Designing a nanobody against a Streptobacillus PRD domain-containing protein

The target is a PRD domain-containing protein from Streptobacillus.

Target sequence: MENLKMRVDILKQAGVIDENISSNVLKVIDMFKDKYNISLNEENGSMLVTHLTMMLKRMRDGESINPLESEELEELKTFTVYENAKDIYSKIEESINQKIDENEHGFMMTHLVTLLGGN

Starting nanobody: QVQLQESGGGSVQPGGSLTLSCAASGYTDDIFLMGWFRQAPGKENEGVAAIVFAKDTPTYADSVKGRFTISRDNAKDTVYLRMNSLKPEDTAIYYCASVLRDKETGDLDLYWGQGTQVTVSS

Predicted starting complex, target first:
């Protein structure tokens, strides 16, 4: 059972997200495998995939969030994997063919650092 | 943490009816929506029906519109899928799913059950 795909599909079935968002999330999942040899699954990827999905919904709807506090962002930069997370962040933007809003940056980086710290 | 328990599956002849139920238990206060998926042998998962709790408005896949009805018991975190006019193409394992909104992050978290078999054959 492809649990991550089912997460995206139920949100689409319920009308929470559209096909464009659904397709872009799946492209990012594929990118992790294709470019980083990281197979996302329910254990390592559920929070990242869900956050990515809701982030794209917020950006589509023009919703703004308060950015991660600067102290927390500086703390993220102390992680050894931070530079790898930055590279993945850029590849996510390429995969979805759009820039991630500046207010979303810190939260997305938090999820990426978390993913890489467990790998 | 939410646990989902599906019931009501079984075997029926074409044109028959079944009602599936899905009861959510555990930490259910933040459930945002519940719905049903199905997976037929050799096919990808297909969304069937869903209901967003705040709107109490159901959505359906085109393949089941007019035949299936999703409903919710407001006093319990339980949803039902009434399936009428069943066809052999409806044969599948039916999974209940729930989506919770995390109060701290606003992110959504998904849970689903073990599935219940529905078989439609003559």
């Amino acid at each position: 059972m492809e649990n991550l795909k089912m997460r995206v599909d139920i949100l689409k079935q319920a009308g929470v997200i559209d096909e464009n968002i659904s397709s872009n999330v799946l492209k990012v999942i594929d990118m992790f495998k294709d470019k980083y040899n990281i197979s996302l699954n329910e254990e390592n990827g559920s929070m990242l995939v869900t956050h990515l999905t809701m982030m794209l919904k917020r950006m589509r709807d023009g919703e703004s969030i308060n950015p991660l506090e600067s102290e927390e962002l500086e703390e993220l930069k102390t992680f050894t994997v931070y530079e790898n997370a930055k590279d993945i962040y850029s590849k996510i933007e390429e995969s979805i063919n759009q820039k991630i809003d500046e207010n979303e940056h810190g939260f997305m980086m938090t999820h990426l650092v978390t993913l890489l710290g467990g790998n | 943490q939410v646990q989902l328990q599906e019931s009501g599956g079984g075997s029926v002849q074409p044109g028959g009816s079944l009602t599936l139920s899905c009861a959510a238990s555990g930490y259910t206060d933040d459930i945002f929506l519940m719905g049903w998926f199905r997976q037929a042998p050799g096919k990808e998962n297909e969304g069937v029906a869903a209901i967003v709790f705040a709107k109490d408005t159901p959505t359906y896949a085109d393949s089941v519109k007019g035949r299936f009805t999703i409903s919710r018991d407001n006093a319990k975190d339980t949803v039902y899928l009434r399936m009428n006019s069943l066809k052999p193409e409806d044969t599948a394992i039916y999974y209940c799913a729930s989506v919770l909104r995390d109060k701290e992050t606003g992110d959504l978290d998904l849970y689903w059950g073990q599935g219940t078999q529905v078989t439609v054959s003559s």

All structures and outcomes here are computed predictions, and real binding may differ.

The first candidate is V99F+E104R, and its predicted effect on binding, relative to the starting design, is a large improvement. Both swaps lie in the binder's CDR3 loop. Val99 only grazes target Ile10 and Leu11, whereas Phe99 rests against both and against Arg7. Position 104 makes no stable contact before or after, while binder Asp107 gains a hydrogen bond to target His111. The larger ring probably fills a hydrophobic gap, although the swaps are not tested separately. This candidate becomes the reference, the design on which further swaps are made and judged.

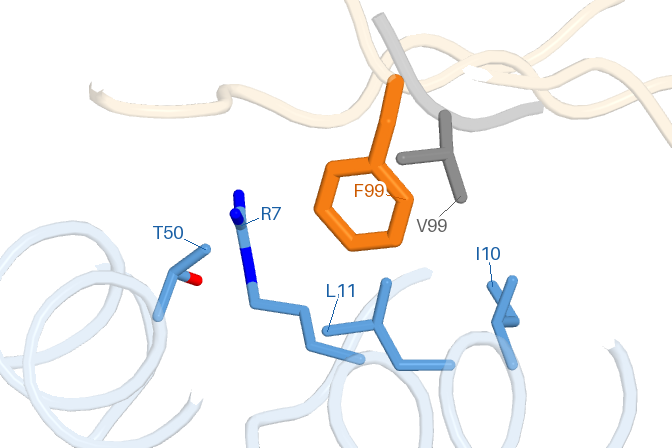
V99F beside target Arg7, Ile10 and Leu11, with the old side chain in gray, the new one in orange and target residues in blue. Throughout, dashed lines are the polar contacts of just the one model drawn; the text counts only contacts that most of the models share.

The affinity of F32Y+T105S is estimated to be close to that of the reference. In CDR1, Tyr32 lies against target Val16 and Met54 just as Phe32 does, suggesting that either aromatic ring serves. In CDR3, neither Thr105 nor Ser105 holds a contact. Neither swap is kept.

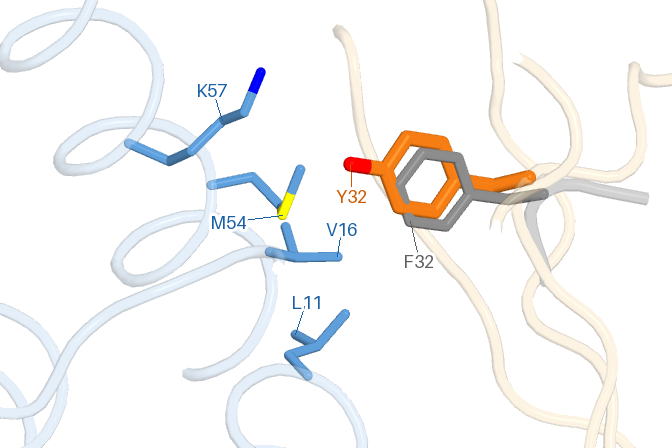
F32Y with target Leu11, Val16, Met54 and Lys57.

After L108N+L110F, the binder is expected to show a large loss in affinity. In CDR3, Leu108 sits against target Thr50 and Met54, which the polar Asn108 only brushes. Phe110 keeps the contacts of Leu110 with target Arg7 and Ile10 and adds Leu11, so weaker hydrophobic packing at 108 is the likelier cause. The reference stands.

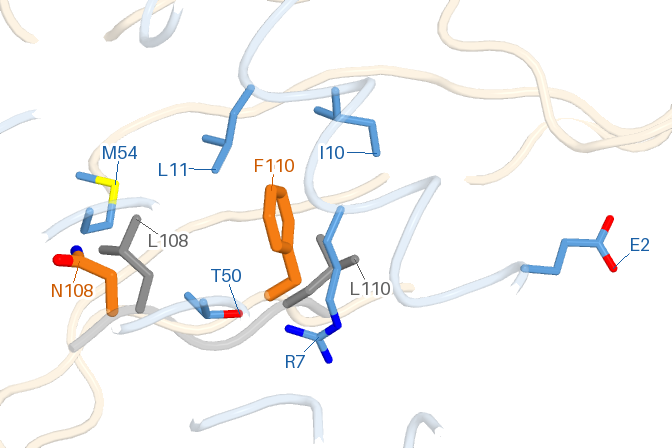
L108N+L110F with target Arg7, Ile10, Leu11, Thr50 and Met54.

For this binder, V52P+L110D is predicted to hinder binding. Pro52 in CDR2 loses valine's light contact with target Ala14 and Val16. Asp110 trades packing against target Arg7 and Ile10 for a salt bridge to Arg7, while binder Asp109 loses its own bridge to that arginine. The binder seems to give up nonpolar contact merely to relocate a charge pair, and the candidate is dropped.

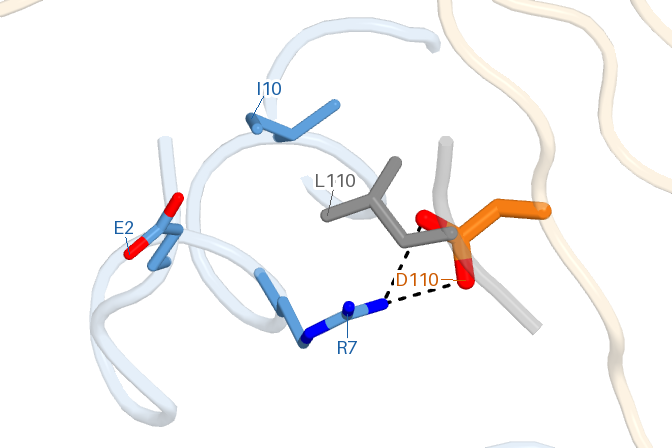
L110D with target Glu2, Arg7 and Ile10.

What F32T+F99L does to modelled binding is reduce it. Thr32 no longer reaches target Val16 and Met54, and Leu99 only skims Leu11 and Val16. The binder shifts, and its CDR2 loses contacts with target Gln13 and Ala14. The two rings may help seat the nanobody, though their shares cannot be separated. Both phenylalanines stay.

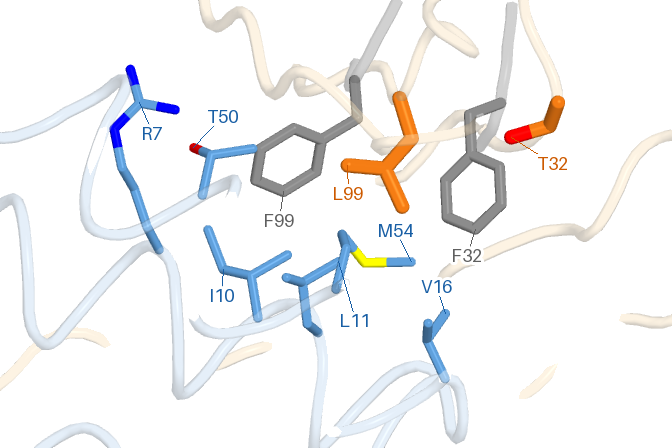
F32T+F99L with target Arg7, Ile10, Leu11, Val16 and Met54.

The affinity of T59D+L108N is estimated to be far lower than that of the reference. In CDR2, Asp59 still touches target Ala14 but lacks threonine's hydrogen bond to the Gln13 backbone. Asn108 again makes only glancing contact with target Thr50 and Met54. The repeat strengthens the case for leucine at 108, and both swaps are discarded.

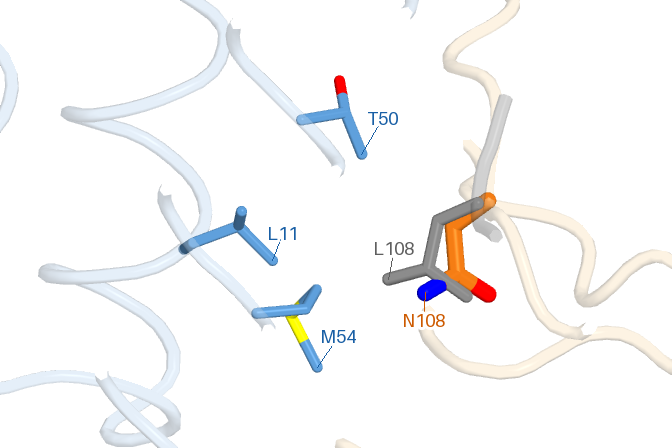
L108N with target Leu11, Thr50 and Met54.

After F99K+D107N, the binder is predicted to suffer a large loss in affinity. In the reference, Phe99 covers target Arg7, Ile10 and Leu11, and Asp107 hydrogen-bonds to target His51 and His111. The candidate cannot be placed reliably on the target, so its contacts are unknown. Burying a charged lysine against nonpolar residues would plausibly be costly, and neutralizing Asp107 may add to the cost. The reference is unchanged.

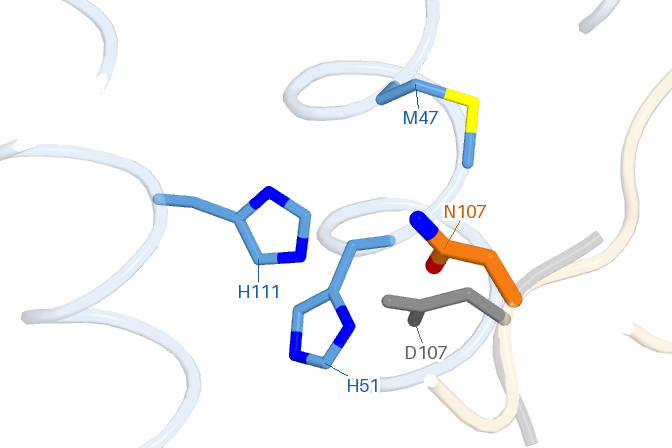
D107N, overlaid on the reference's pose, with target Met47, His51 and His111.

The pair F32I+D109Q is expected to hinder binding severely. Ile32 loses the ring's contacts with target Val16 and Met54, which hints that hydrophobicity alone is not enough there. Gln109 gives up the salt bridge to target Arg7 and scarcely reaches Met47. Binder Leu110 and Trp112 also come away from target Ile10. Neither swap is carried forward.

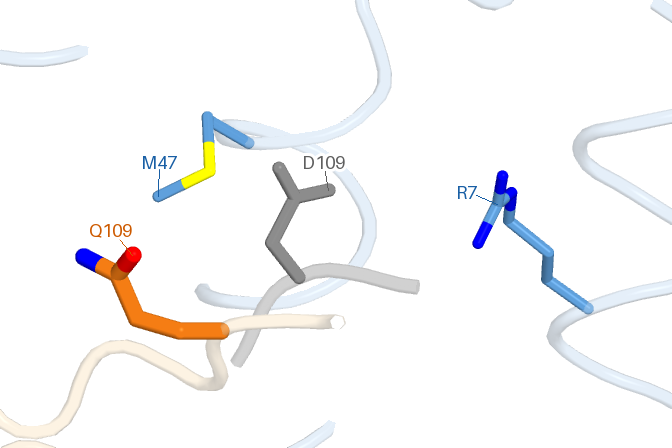
D109Q with target Arg7 and Met47.

The computed effect of L110Q+Y111N is to reduce binding. Gln110 stays against target Arg7 and hydrogen-bonds to it, but lets go of Ile10, and binder Phe99 and Asp109 lose their contacts with that arginine. Binder position 111 has no lasting contact in either form. A new polar bond again appears a poor exchange for leucine's packing, and the reference stays.

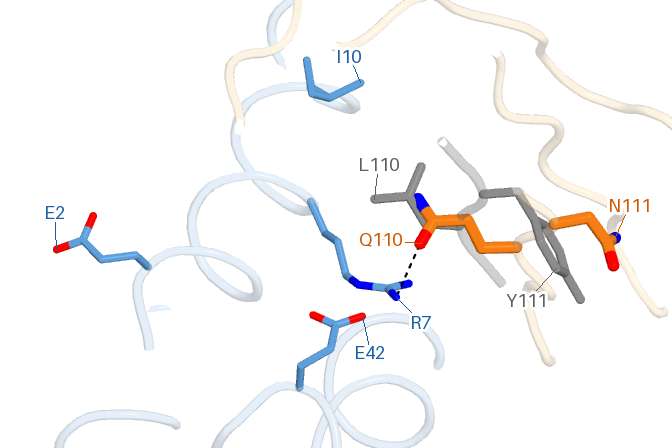
L110Q+Y111N with target Glu2, Arg7, Ile10 and Glu42.

The affinity of R101E+D109N is estimated to be higher than that of the reference. Asn109 keeps the contact with target Met47 but loses aspartate's salt bridge to Arg7, so that bridge looks dispensable. Position 101, also in CDR3, makes no stable contact as arginine or glutamate. The contacts do not explain the gain. This candidate becomes the reference, carrying V99F+R101E+E104R+D109N.

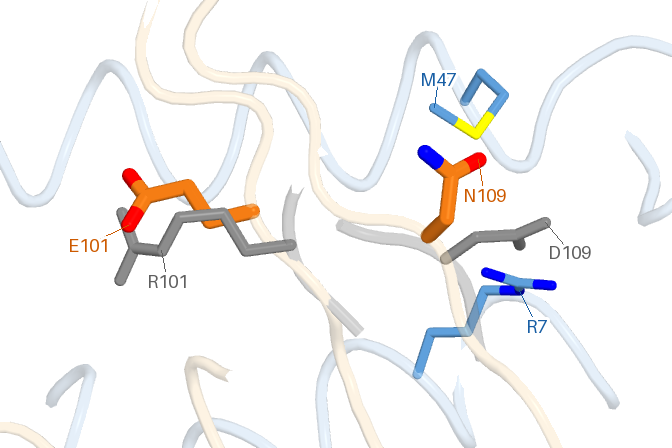
R101E+D109N with target Arg7 and Met47.

After L33S+T105G, the binder is expected to lose affinity relative to the new reference. Ser33 in CDR1 gives up leucine's faint contacts with target Ile10, Ala14 and Val16. Thr105 leans on target Phe107 in this reference, whereas Gly105 instead makes a backbone hydrogen bond to His51. Lost nonpolar contact or a more flexible loop could be responsible. The candidate is set aside.

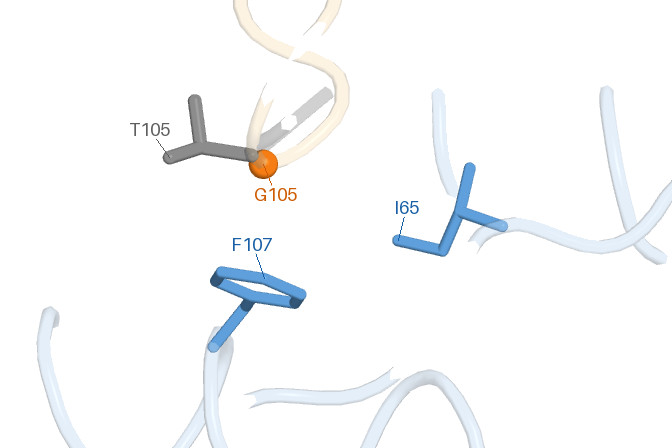
T105G with target Ile65 and Phe107.

For this binder, K55T+L110H is predicted to hinder binding greatly. Position 55 in CDR2 has no settled contact either way. His110 keeps leucine's contact with target Arg7 and adds a hydrogen bond, but binder Arg104 loses the salt bridge it makes to target Glu72 in the reference, and binder Asn109 leaves target Met47. Histidine may disturb how the rest of CDR3 sits. Neither swap is kept.

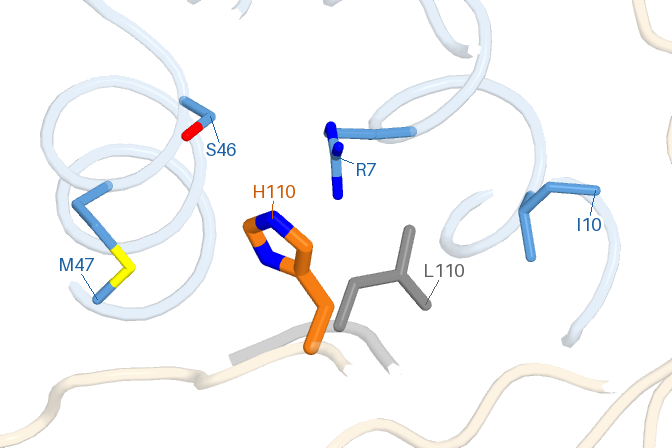
L110H with target Arg7, Ile10, Ser46 and Met47.

What R104D+T105D does to predicted binding is weaken it. Asp104 cannot pair with target Glu72 and only grazes Ile65, Asn66 and Phe107, while Asp105 preserves threonine's contact with Phe107. Two added negative charges probably suit the neighborhood of a target glutamate poorly. The reference holds.

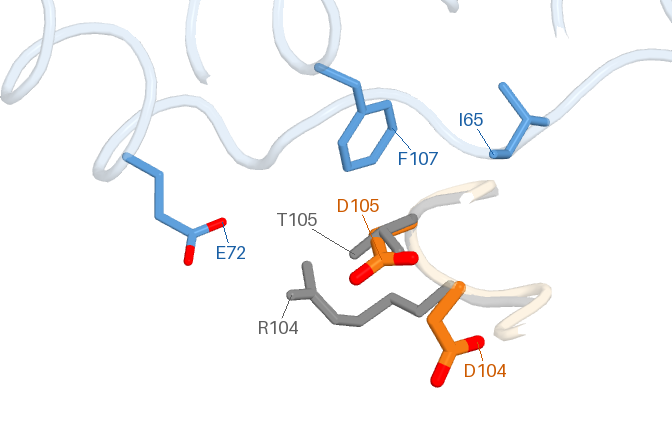
R104D+T105D with target Ile65, Glu72 and Phe107.

The affinity of K55N+L108N is estimated to be much lower than that of the reference. Binder position 55 again makes no stable contact. This time Asn108 does lie against target Thr50 and Met54, but binder Phe99 loses target Ile10 and the bridge to target Glu72 disappears. Even in contact, an amide is probably a poor substitute for leucine, since it must shed water to sit there. The candidate is dropped.

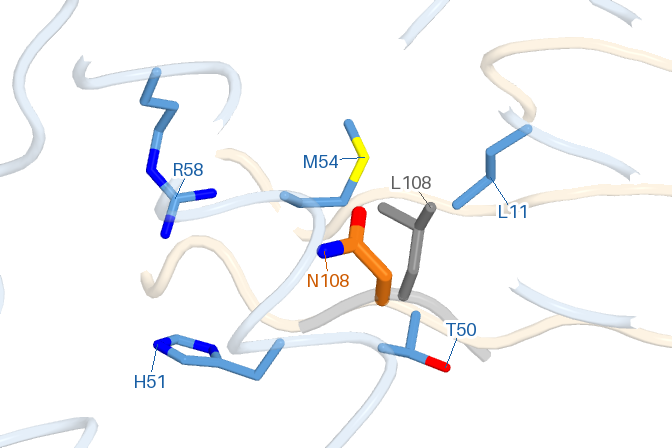
L108N with target Leu11, Thr50, His51, Met54 and Arg58.

After R104T+D107T, the binder shows a large computed loss in affinity. Thr104 forfeits the salt bridge to target Glu72. Thr107 touches target His51 but lacks aspartate's hydrogen bonds to His51 and His111 and its contact with Met47. A carboxylate can accept bonds from both histidines at once, which threonine seems unable to match. Both swaps are rejected.

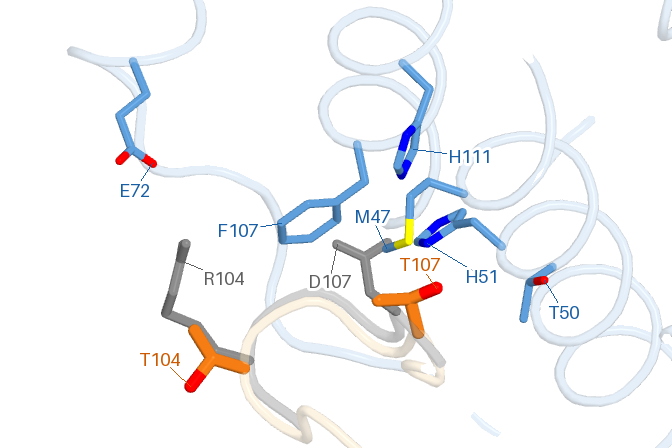
R104T+D107T with target Met47, His51, Glu72, Phe107 and His111.

The pair R104K+G106M is predicted to be neutral for binding. Lys104 does not keep the bridge to target Glu72. Where Gly106 only brushes the target, Met106 rests on Arg58 and Ile65 and makes a backbone hydrogen bond to His51. Either these gains offset the loss or the bridge contributes little. The reference is retained.

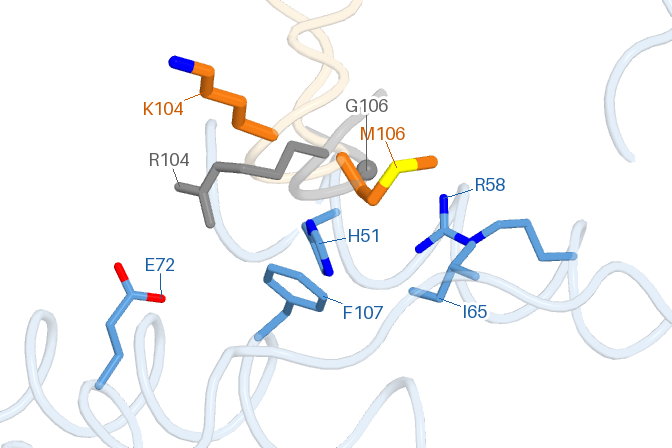
R104K+G106M with target His51, Arg58, Ile65, Glu72 and Phe107.

The modelled effect of D107Y+L108Y is to reduce binding sharply. Tyr107 lies against target His51 and His111 without aspartate's hydrogen bonds, and Tyr108 keeps Met54 but loses Thr50. Binder Arg104 and Thr105 also lose their partners, suggesting that two bulky rings fit this stretch of CDR3 badly. Neither is adopted.

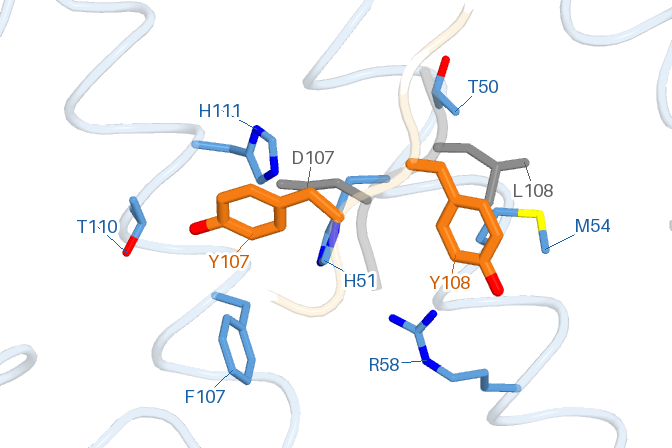
D107Y+L108Y with target Thr50, His51, Met54 and His111.

The affinity of F99V+N109S is estimated to be far below that of the reference. Back at valine, position 99 loses target Arg7 and hardly reaches Ile10 and Leu11, while Ser109 loses Met47. This mirrors the first candidate and supports a large ring at 99, although the serine may share the blame. The swaps are discarded.

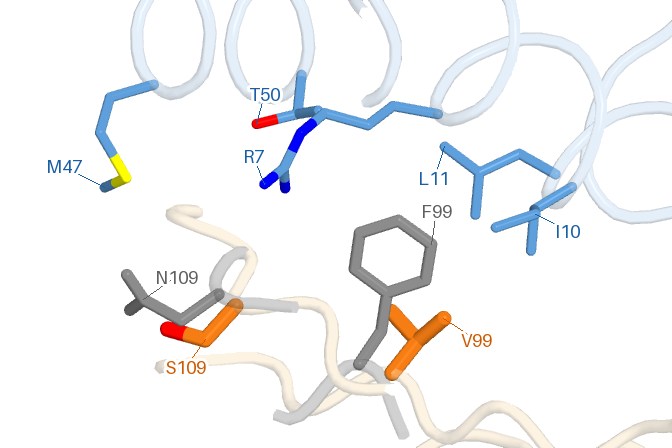
F99V+N109S with target Arg7, Ile10, Leu11 and Met47.

The best design overall is therefore V99F+R101E+E104R+D109N. It is predicted to bind far better than the starting nanobody, and its interface is modelled with confidence.

Final sequence: QVQLQESGGGSVQPGGSLTLSCAASGYTDDIFLMGWFRQAPGKENEGVAAIVFAKDTPTYADSVKGRFTISRDNAKDTVYLRMNSLKPEDTAIYYCASFLEDKRTGDLNLYWGQGTQVTVSS

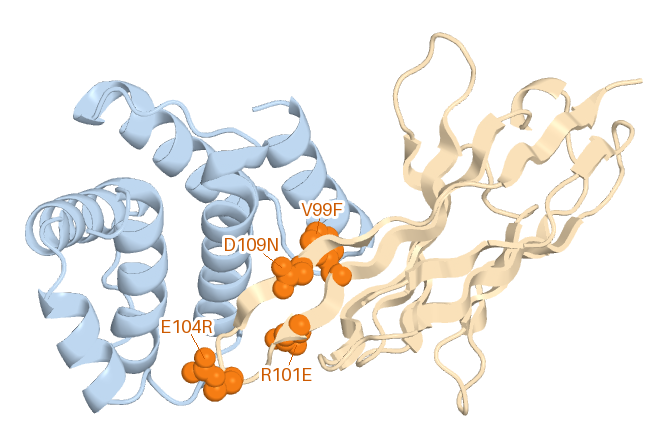
The whole final complex, with the target in pale blue, the binder in pale orange and the side chains that differ from the start as orange spheres.

Against this target, the predictions favor a binder whose CDR3 covers a largely nonpolar helical surface. They favor an aromatic ring at 99 against target Arg7, Ile10 and Leu11, leucine at 108 against Thr50 and Met54, and leucine at 110 along Arg7. In CDR1, phenylalanine or tyrosine at 32 suits target Val16 and Met54. The binder's framework residues Phe37, Asn45 and Trp112, never varied, extend the interface over target Met6 and Ile10.

Among polar residues, the predictions favor aspartate at binder position 107, bonded to target His51 and His111, and they favor binder Glu101 together with Asn109. Binder Arg104 pairs with target Glu72, though lysine is tolerated there alongside Met106.

Because the swaps come in pairs, each single-position preference is an inference. With that caution, the predictions argue against smaller or charged side chains at 99, nonaromatic ones at 32, asparagine or tyrosine at 108, polar ones at 110, acids at both 104 and 105, and replacing Asp107. Above all, they disfavor giving up hydrophobic packing for an extra hydrogen bond or salt bridge.